# Point mutations in a minibinder against bacterial GlcG

The target is the bacterial protein GlcG.

Target sequence: MTQALLEAVLFAAQQEAQRQQLSITVTVVDTGGHVRALVRHEGCSYFALESSRLKAVTASQLRLPSHVVGELGQKFPALQASFATNPAISGLPGGFPLVWQNAVIGGVGIAGGNFEQDQAIGAACAAAIAQPTENGSAVQ

Starting binder sequence: STPAETVRRARRAARAFVREYPEVFNQYSDGDALRRFFRDRLKNPLRRFILQAVLDNVDDAELIVDALARALLPGIGDADD

Predicted structure:
Amino acid sequence: MTQALLEAVLFAAQQEAQRQQLSITVTVVDTGGHVRALVRHEGCSYFALESSRLKAVTASQLRLPSHVVGELGQKFPALQASFATNPAISGLPGGFPLVWQNAVIGGVGIAGGNFEQDQAIGAACAAAIAQPTENGSAVQ
Amino acid sequence: STPAETVRRARRAARAFVREYPEVFNQYSDGDALRRFFRDRLKNPLRRFILQAVLDNVDDAELIVDALARALLPGIGDADD
């Protein structure tokens, strides 16, 4: 994950949080789940800090949005049991894999809004880097 | 089950999974990228367990990858219904 890609993700999170008038915490991790950036907006609680990090780690390590992980856990009891014993997993909305040139290069996690808001901001972050470099340049 | 029946079952499950989560799959531009994506998931026990649960416990990596690639190509899976 280049510095330019990291900055594009952080900018997308800031723009969407500002549009929604939200104080959020955004965490970006690499493919190993190690933090590349963590930005906590003024007034955002400690629990949003930990929640945003777990959503980012979940998305990076499972290569799925965190809300998809949560939905699969509800759909498949054996997955839910396995997730419940792993403290690194969050099934709460707001975590997205960061895909660049057809590869997962890390994950982003958003906390501080409601579930729908966290998901929308996370989706905007992932979208900020998804289309410019593949044949997706043709969609512009 | 026979290998052919296993492939048909995995194709149906893979199509259902792809249709249910377009946000997961819209970011991949071709079948080879998707094949690499699913093969990489087989390297981690929890990612593999997730795929096995979704694909009705198909353990053969070649059948899983083949089923997902075929489900993402237009028209391939229609004969299995």
């Amino acid at each position: 994950m280049t510095q330019a890609l990291l900055e594009a993700v952080l900018f997308a999170a800031q723009q969407e949080a500002q549009r929604q008038q939200l104080s959020i915490t955004v965490t970006v991790v690499d493919t190993g789940g190690h933090v590349r950036a963590l930005v906590r907006h003024e007034g955002c609680s400690y629990f949003a800090l930990e929640s945003s990090r777990l959503k980012a780690v979940t998305a990076s390590q499972l290569r799925l949005p965190s809300h998809v992980v949560g939905e699969l856990g509800q759909k498949f009891p054996a997955l839910q049991a396995s997730f419940a014993t792993n403290p690194a997993i969050s099934g709460l909305p707001g975590g997205f894999p960061l895909v660049w040139q057809n590869a997962v290069i890390g994950g982003v996690g958003i906390a501080g809004g409601n579930f729908e808001q966290d998901q929308a901001i996370g989706a905007a972050c992932a979208a900020a880097i998804a289309q410019p470099t593949e044949n997706g340049s043709a969609v512009q | 089950s026979t290998p052919a029946e296993t492939v048909r079952r995995a194709r149906r499950a893979a199509r259902a999974f792809v249709r249910e989560y377009p946000e997961v799959f819209n970011q991949y531009s071709d079948g080879d990228a998707l094949r690499r994506f699913f093969r990489d998931r087989l390297k981690n026990p929890l990612r593999r367990f997730i795929l096995q649960a979704v694909l009705d416990n198909v353990d053969d990596a070649e059948l899983i990858v083949d089923a997902l690639a075929r489900a993402l190509l237009p028209g391939i899976g229609d004969a299995d219904d």

All structures and binding changes described here are predictions from a computational model, not experimental observations.

## 1. Q27M

Q27M sharply decreases predicted affinity relative to the starting design, which remains the parent. Q27 lies in a binder loop against target V99, and with methionine the binder has no reliable placement. Methionine should suit a valine neighbor, so the polar amide of glutamine may matter in a way this contact does not reveal.

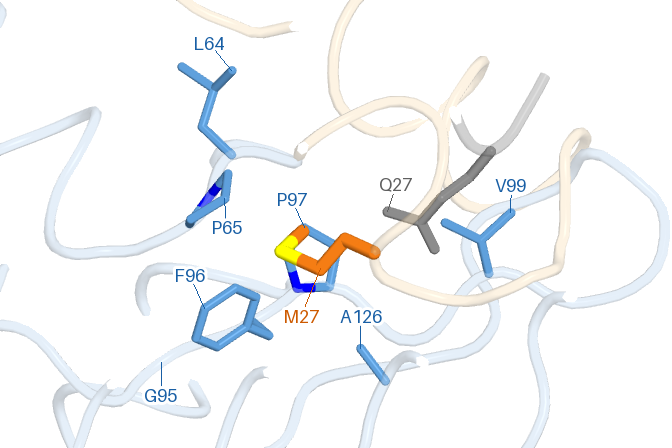
Q27M on the parent's pose near target P97, V99 and A126, with the old side chain gray, the new one orange and target residues blue. Only one of the repeated predictions is pictured each time, with dashes for its possible hydrogen bonds; a bond that most other predictions lack is treated as absent in the text.

## 2. L73Y

L73Y ranks better and becomes the parent. Neither residue at this binder loop position makes lasting contact with the target. Elsewhere, binder Y21 gains packing against target E71 and binder V24 against target V68, while binder R41 loses its hydrogen bond to the target L62 backbone. The benefit is presumably indirect.

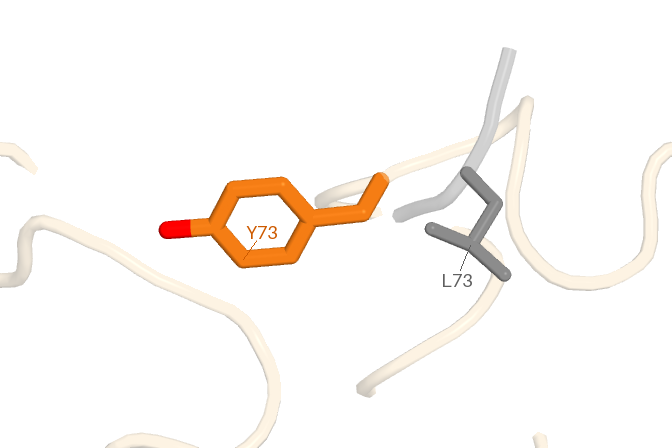
L73Y, with no target residue near enough to show.

## 3. E23R/F49V

The calculation strongly disfavors E23R/F49V. In the parent, loop residue E23 hydrogen-bonds to target H67 and touches target V68, while F49 in helix 3 rests against target A78 and L79. The mutant has no well-defined binding mode. The charge reversal, the smaller hydrophobic side chain or both could be responsible.

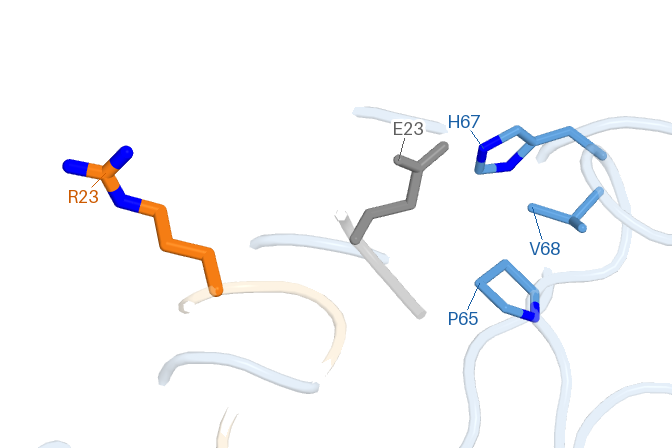
E23R overlaid on the parent's pose, beside target P65, H67 and V68.

## 4. Q27P

Q27P ranks far worse than the parent. Binder Q27 contacts target V99 and, in this parent, hydrogen-bonds to the target A126 backbone; the proline design cannot be placed with confidence. Proline restricts the loop, but it also shares with methionine the lack of a side-chain amide, which may explain both results.

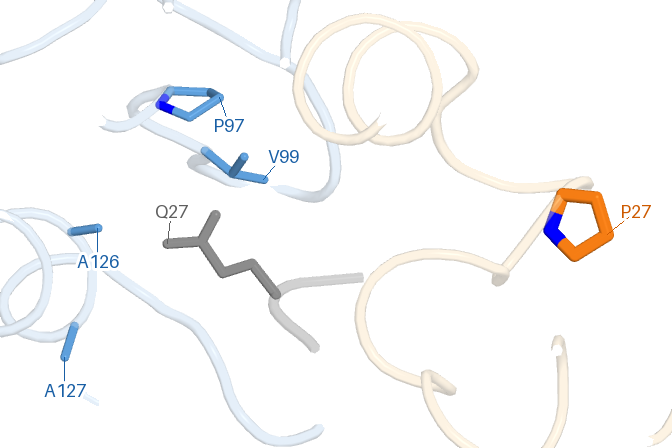
Q27P on the parent's pose, with target P97, V99, A126 and A127.

## 5. F17E/R41F

Predicted affinity decreases steeply with F17E/R41F. Binder F17, in helix 1, normally meets target L72, and binder R41, in helix 2, lies along target R63 and L64 and hydrogen-bonds to the R63 backbone. No dependable complex emerges for the mutant. It puts a charge at a nonpolar contact and removes a hydrogen-bond donor, and this design cannot separate the two effects.

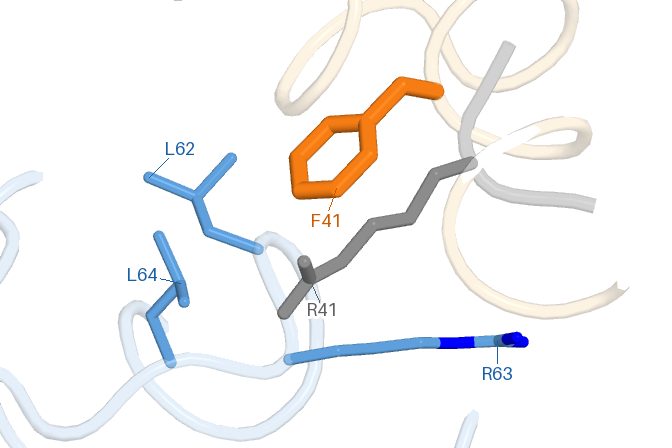
R41F beside target L62, R63 and L64.

## 6. E20P/Y21F

E20P/Y21F is heavily disfavored by the calculation. The parent's E20, at the end of helix 1, forms a salt bridge with target K75, and its loop neighbor Y21 contacts target V68 and hydrogen-bonds to target E71. The mutant's position on the target is uncertain. Loss of the carboxylate, loss of the hydroxyl and distortion by proline are all plausible causes.

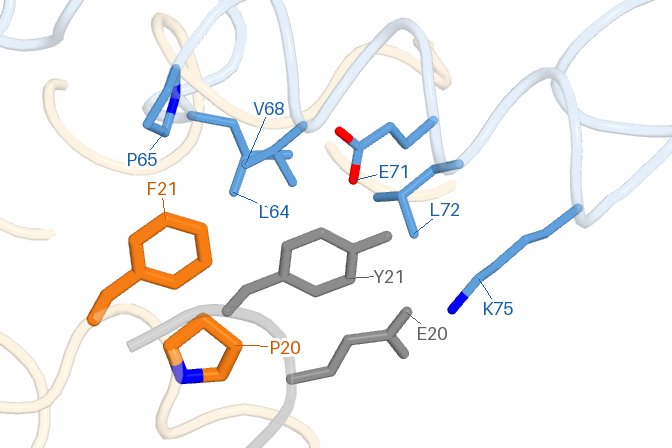
E20P/Y21F overlaid on the parent's pose, near target V68, E71, L72 and K75.

## 7. A33S

A33S causes a large decrease in predicted affinity. A33, in binder helix 2, sits against target N102, and the serine design yields no reliable bound structure. The contact alone does not explain so large an effect, although a tight fit or serine's lower helix propensity could contribute.

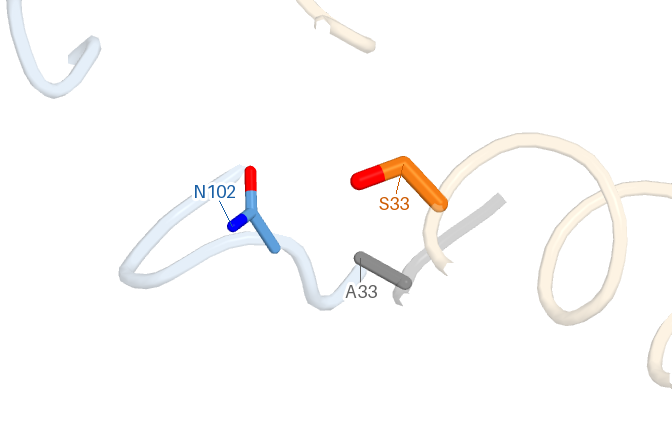
A33S next to target N102.

## 8. E23L

With E23L, the design ranks far worse. Leucine cannot make the hydrogen bond that binder E23 forms with target H67, and the model finds no convincing binding mode. Together with E23R/F49V, this suggests that the loop position benefits from an acidic hydrogen-bond acceptor.

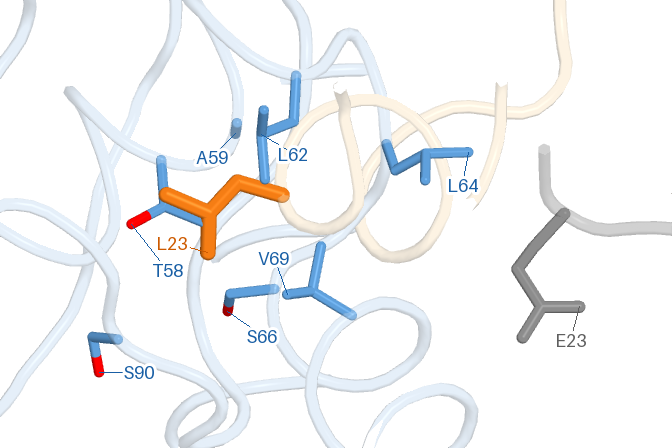
E23L on the parent's pose, with target residues including L62, L64, S66 and V69.

## 9. D30N/A53V

D30N/A53V greatly decreases predicted affinity. Binder loop residue D30 only grazes target N102, whereas A53 in helix 3 fits against target F76 and L79. The mutant's interface cannot be assigned reliably. A branched valine might crowd that patch or strain the helix, but removal of the D30 charge could also matter.

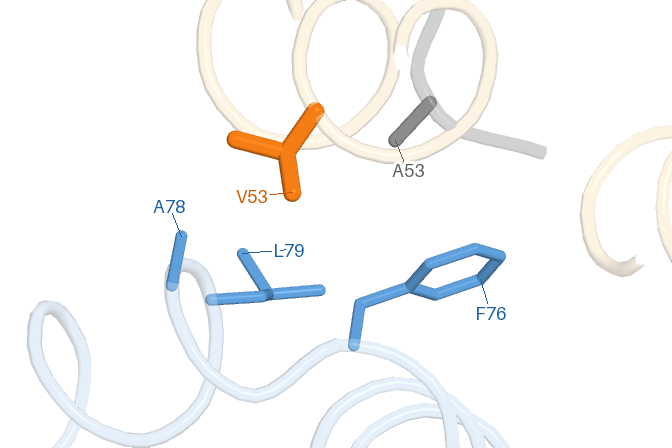
A53V facing target F76, A78 and L79.

## 10. S29N/F37E

S29N/F37E greatly increases predicted affinity, and both mutations join L73Y in the parent. In the binder loop, S29 hydrogen-bonds to target N102, whereas N29 contacts target T133 instead. In helix 2, F37 lies against target R63 and V104, whereas E37 forms a salt bridge with R63. Charge pairing is an attractive explanation, though this design alone cannot assign the credit.

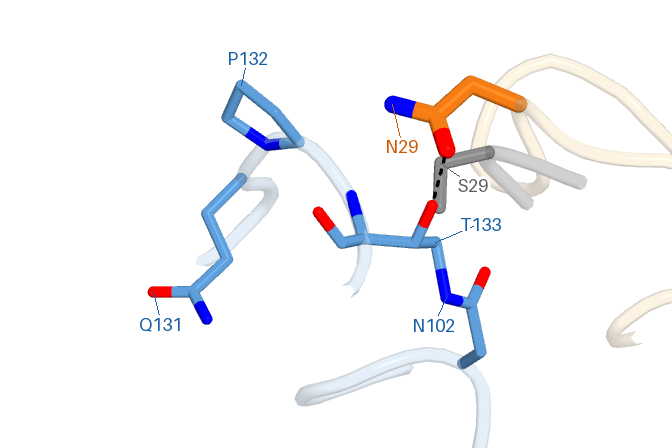
S29N near target N102, Q131, P132 and T133.

## 11. N29S

N29S leaves predicted affinity essentially unchanged, and the parent keeps N29. Serine gives up the contact with target T133 and restores hydrogen bonding to target N102, while binder Q27 gains a contact with target A130. Because this reversion retains E37 and ranks about as well, it points to F37E as the source of the preceding gain.

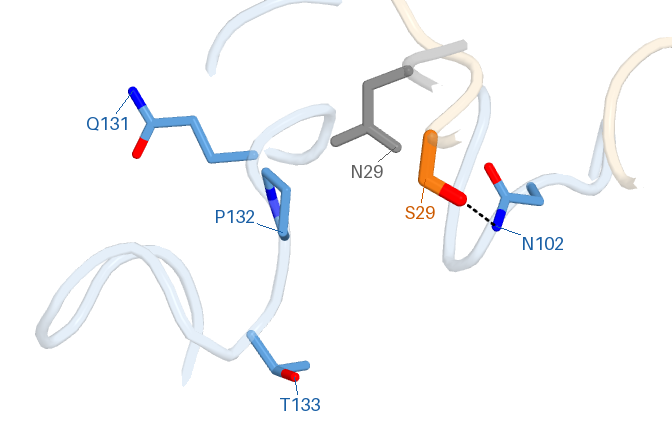
N29S with target N102 and Q131 to T133.

## 12. I50W

I50W ranks worse than the parent. I50, in binder helix 3, sits among target L62, L64, L79 and F83. Tryptophan keeps the L64 and L79 contacts and hydrogen-bonds to the L62 backbone, but loses packing with L62 and F83; binder F17 also parts from target L72. The indole probably fits this hydrophobic patch less well than isoleucine.

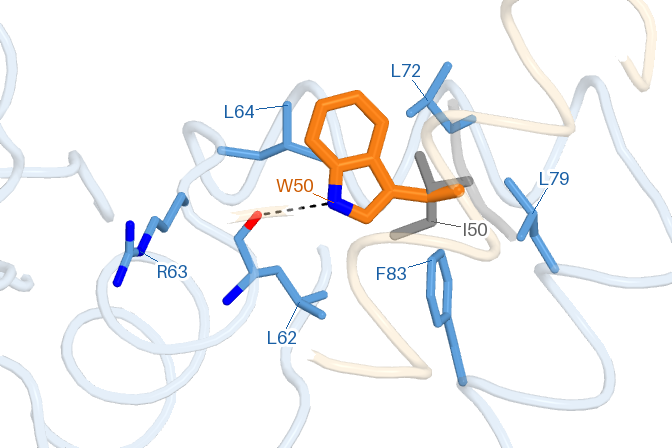
I50W among target L62, L64, L72, L79 and F83.

## 13. F17D

F17D is strongly disfavored by the calculation. It replaces the binder ring that meets target L72 with a short, charged side chain, and no trustworthy complex results. Both designs with an acid here rank far below their parents, consistent with a need for hydrophobic contact at this position.

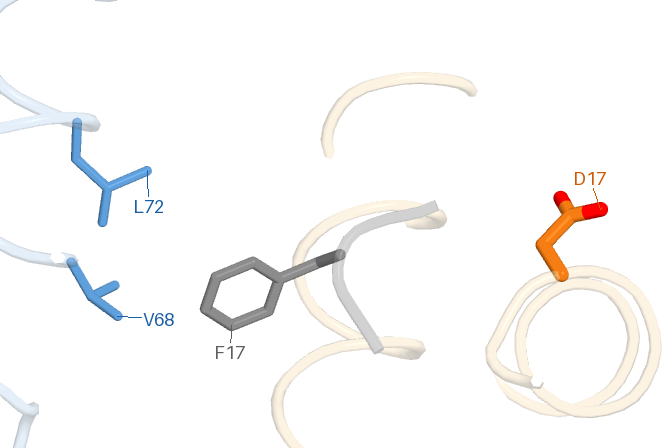
F17D overlaid on the parent's pose, near target V68 and L72.

## 14. R41Y

Predicted affinity decreases with R41Y. The hydrogen bond from this binder position moves from the backbone of target R63 to that of L62, and the ring touches both residues. Meanwhile, binder E23 loses contact with target V68, and binder I50 with target L64. A rigid aromatic group may seat the binder less well than flexible arginine, which would also fit F17E/R41F.

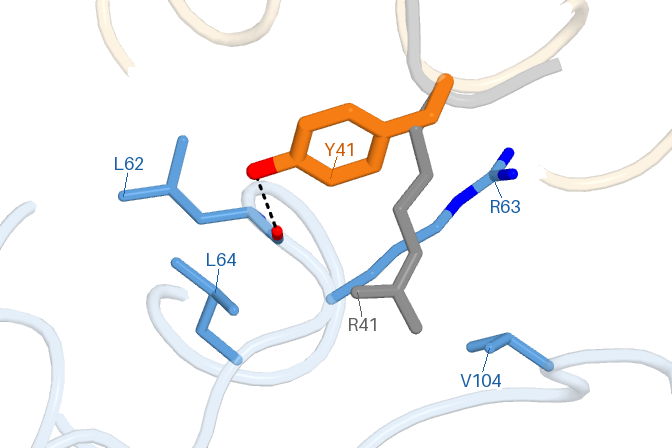
R41Y beside target L62, R63, L64 and V104.

## 15. R36M/I50L

The R36M/I50L design ranks worse. Binder position 36, in helix 2, has no persistent target contact with either side chain. Binder L50 still reaches target L64, L79 and F83 but exchanges target L62 for L72. Lost packing with L62, also seen with tryptophan, may be the cost, although an indirect effect of R36M cannot be excluded.

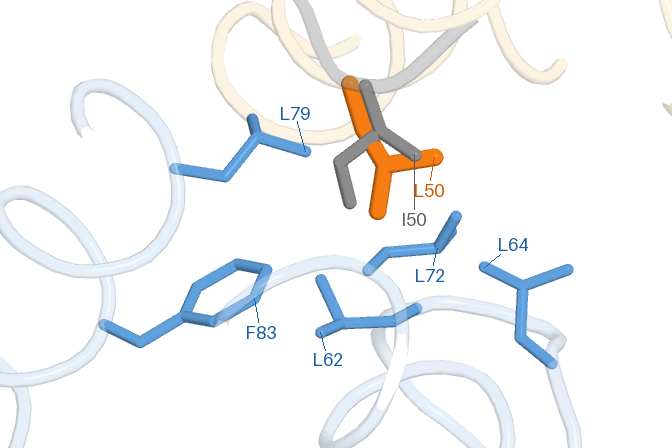
I50L surrounded by target L62, L64, L72, L79 and F83.

## 16. L72A

Binder mutation L72A increases predicted affinity and is carried into the parent. This helix 4 position, distinct from target L72, has no stable target contact before or after. Binder N29 gains packing against target N102, while binder E23 loses packing with target H67 and V68, and binder I50 with target L64. These shifts do not readily explain the improvement.

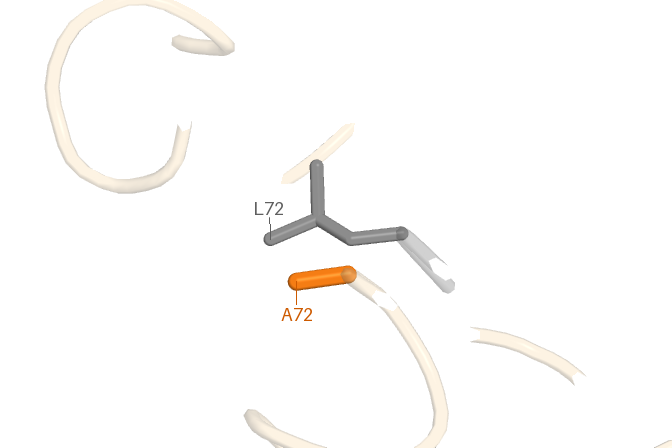
Binder L72A, with no target residue close enough to appear.

## 17. I50G

I50G brings a steep decrease in predicted affinity. Glycine removes the binder side chain that contacts target L62, L79 and F83, and the bound arrangement becomes uncertain. It probably leaves the hydrophobic patch uncovered and may also loosen helix 3.

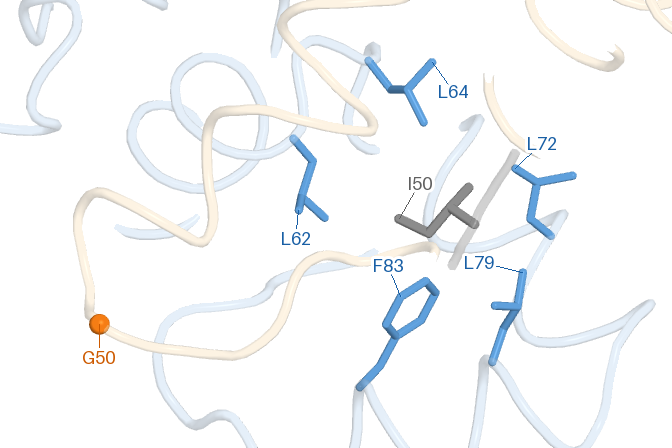
I50G on the parent's pose, with target L62, L64, L72, L79 and F83.

## 18. N29H

The calculation is about neutral toward N29H, so the parent stands. Like asparagine, binder H29 touches target N102 and forms a backbone hydrogen bond with it. Histidine adds further hydrogen bonding to N102 and a contact with target Q131, without evident benefit. This loop position appears to accept several polar side chains.

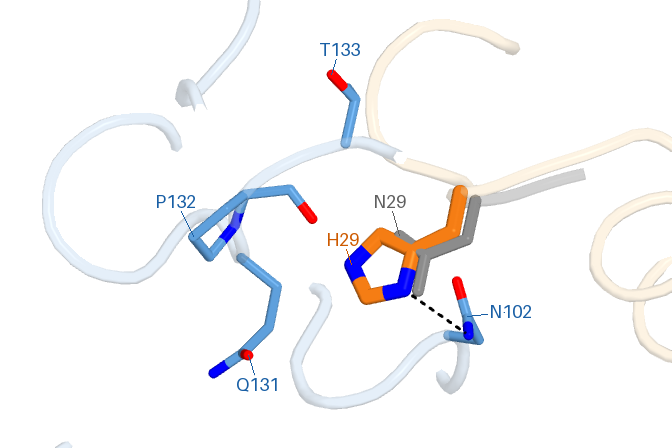
N29H alongside target N102, Q131, P132 and T133.

## 19. L46V

L46V ranks about level with the parent and is not retained. L46, in binder helix 3, rests against target L62, which the shorter valine scarcely reaches. That contact therefore seems to contribute little.

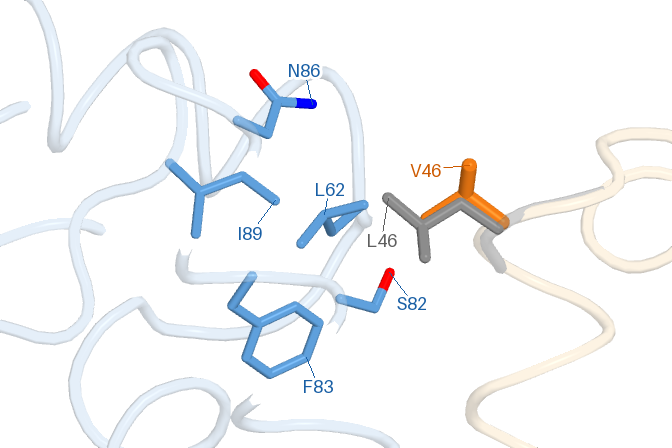
L46V near target L62, S82, F83, N86 and I89.

## Final design and interface preferences

The best design is that of section 16, S29N/F37E/L72A/L73Y. It ranks far better than the start, and its interface is predicted with confidence.

Final binder sequence: STPAETVRRARRAARAFVREYPEVFNQYNDGDALRREFRDRLKNPLRRFILQAVLDNVDDAELIVDALARAAYPGIGDADD

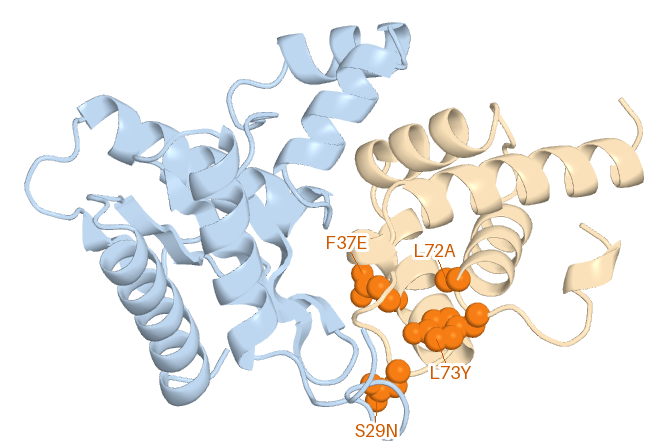
The final complex, with the target pale blue, the binder pale orange and side chains that differ from the start as orange spheres.

The predictions favor a binder that covers the hydrophobic surface of the GlcG helices with well-fitted nonpolar side chains. Binder I50 meets target L62, L79 and F83, and ranks above both bulky tryptophan and glycine. Binder F17 covers target L72, where an acidic replacement is strongly disfavored. Binder F49 and A53 extend this surface over target L79, although neither is mutated alone.

Around that patch, the calculation favors complementary polar groups. The clearest gain comes from glutamate at binder position 37, which joins binder D40 in pairing with target R63. Arginine is preferred to tyrosine at binder position 41, where it reaches the R63 backbone. The model also favors keeping binder E23 opposite target H67, Q27 beside target V99, and the small A33 against target N102. Binder E20 and Y21 engage target K75 and E71, and are supported only as a pair.

Binder positions 29 and 46 tolerate the substitutions examined, and A72 and Y73 improve the ranking without steady target contact. By these predictions, the changes to avoid are placing charge against the hydrophobic patch, greatly altering side-chain size at binder position 50, and removing the polar groups of binder E23 and Q27.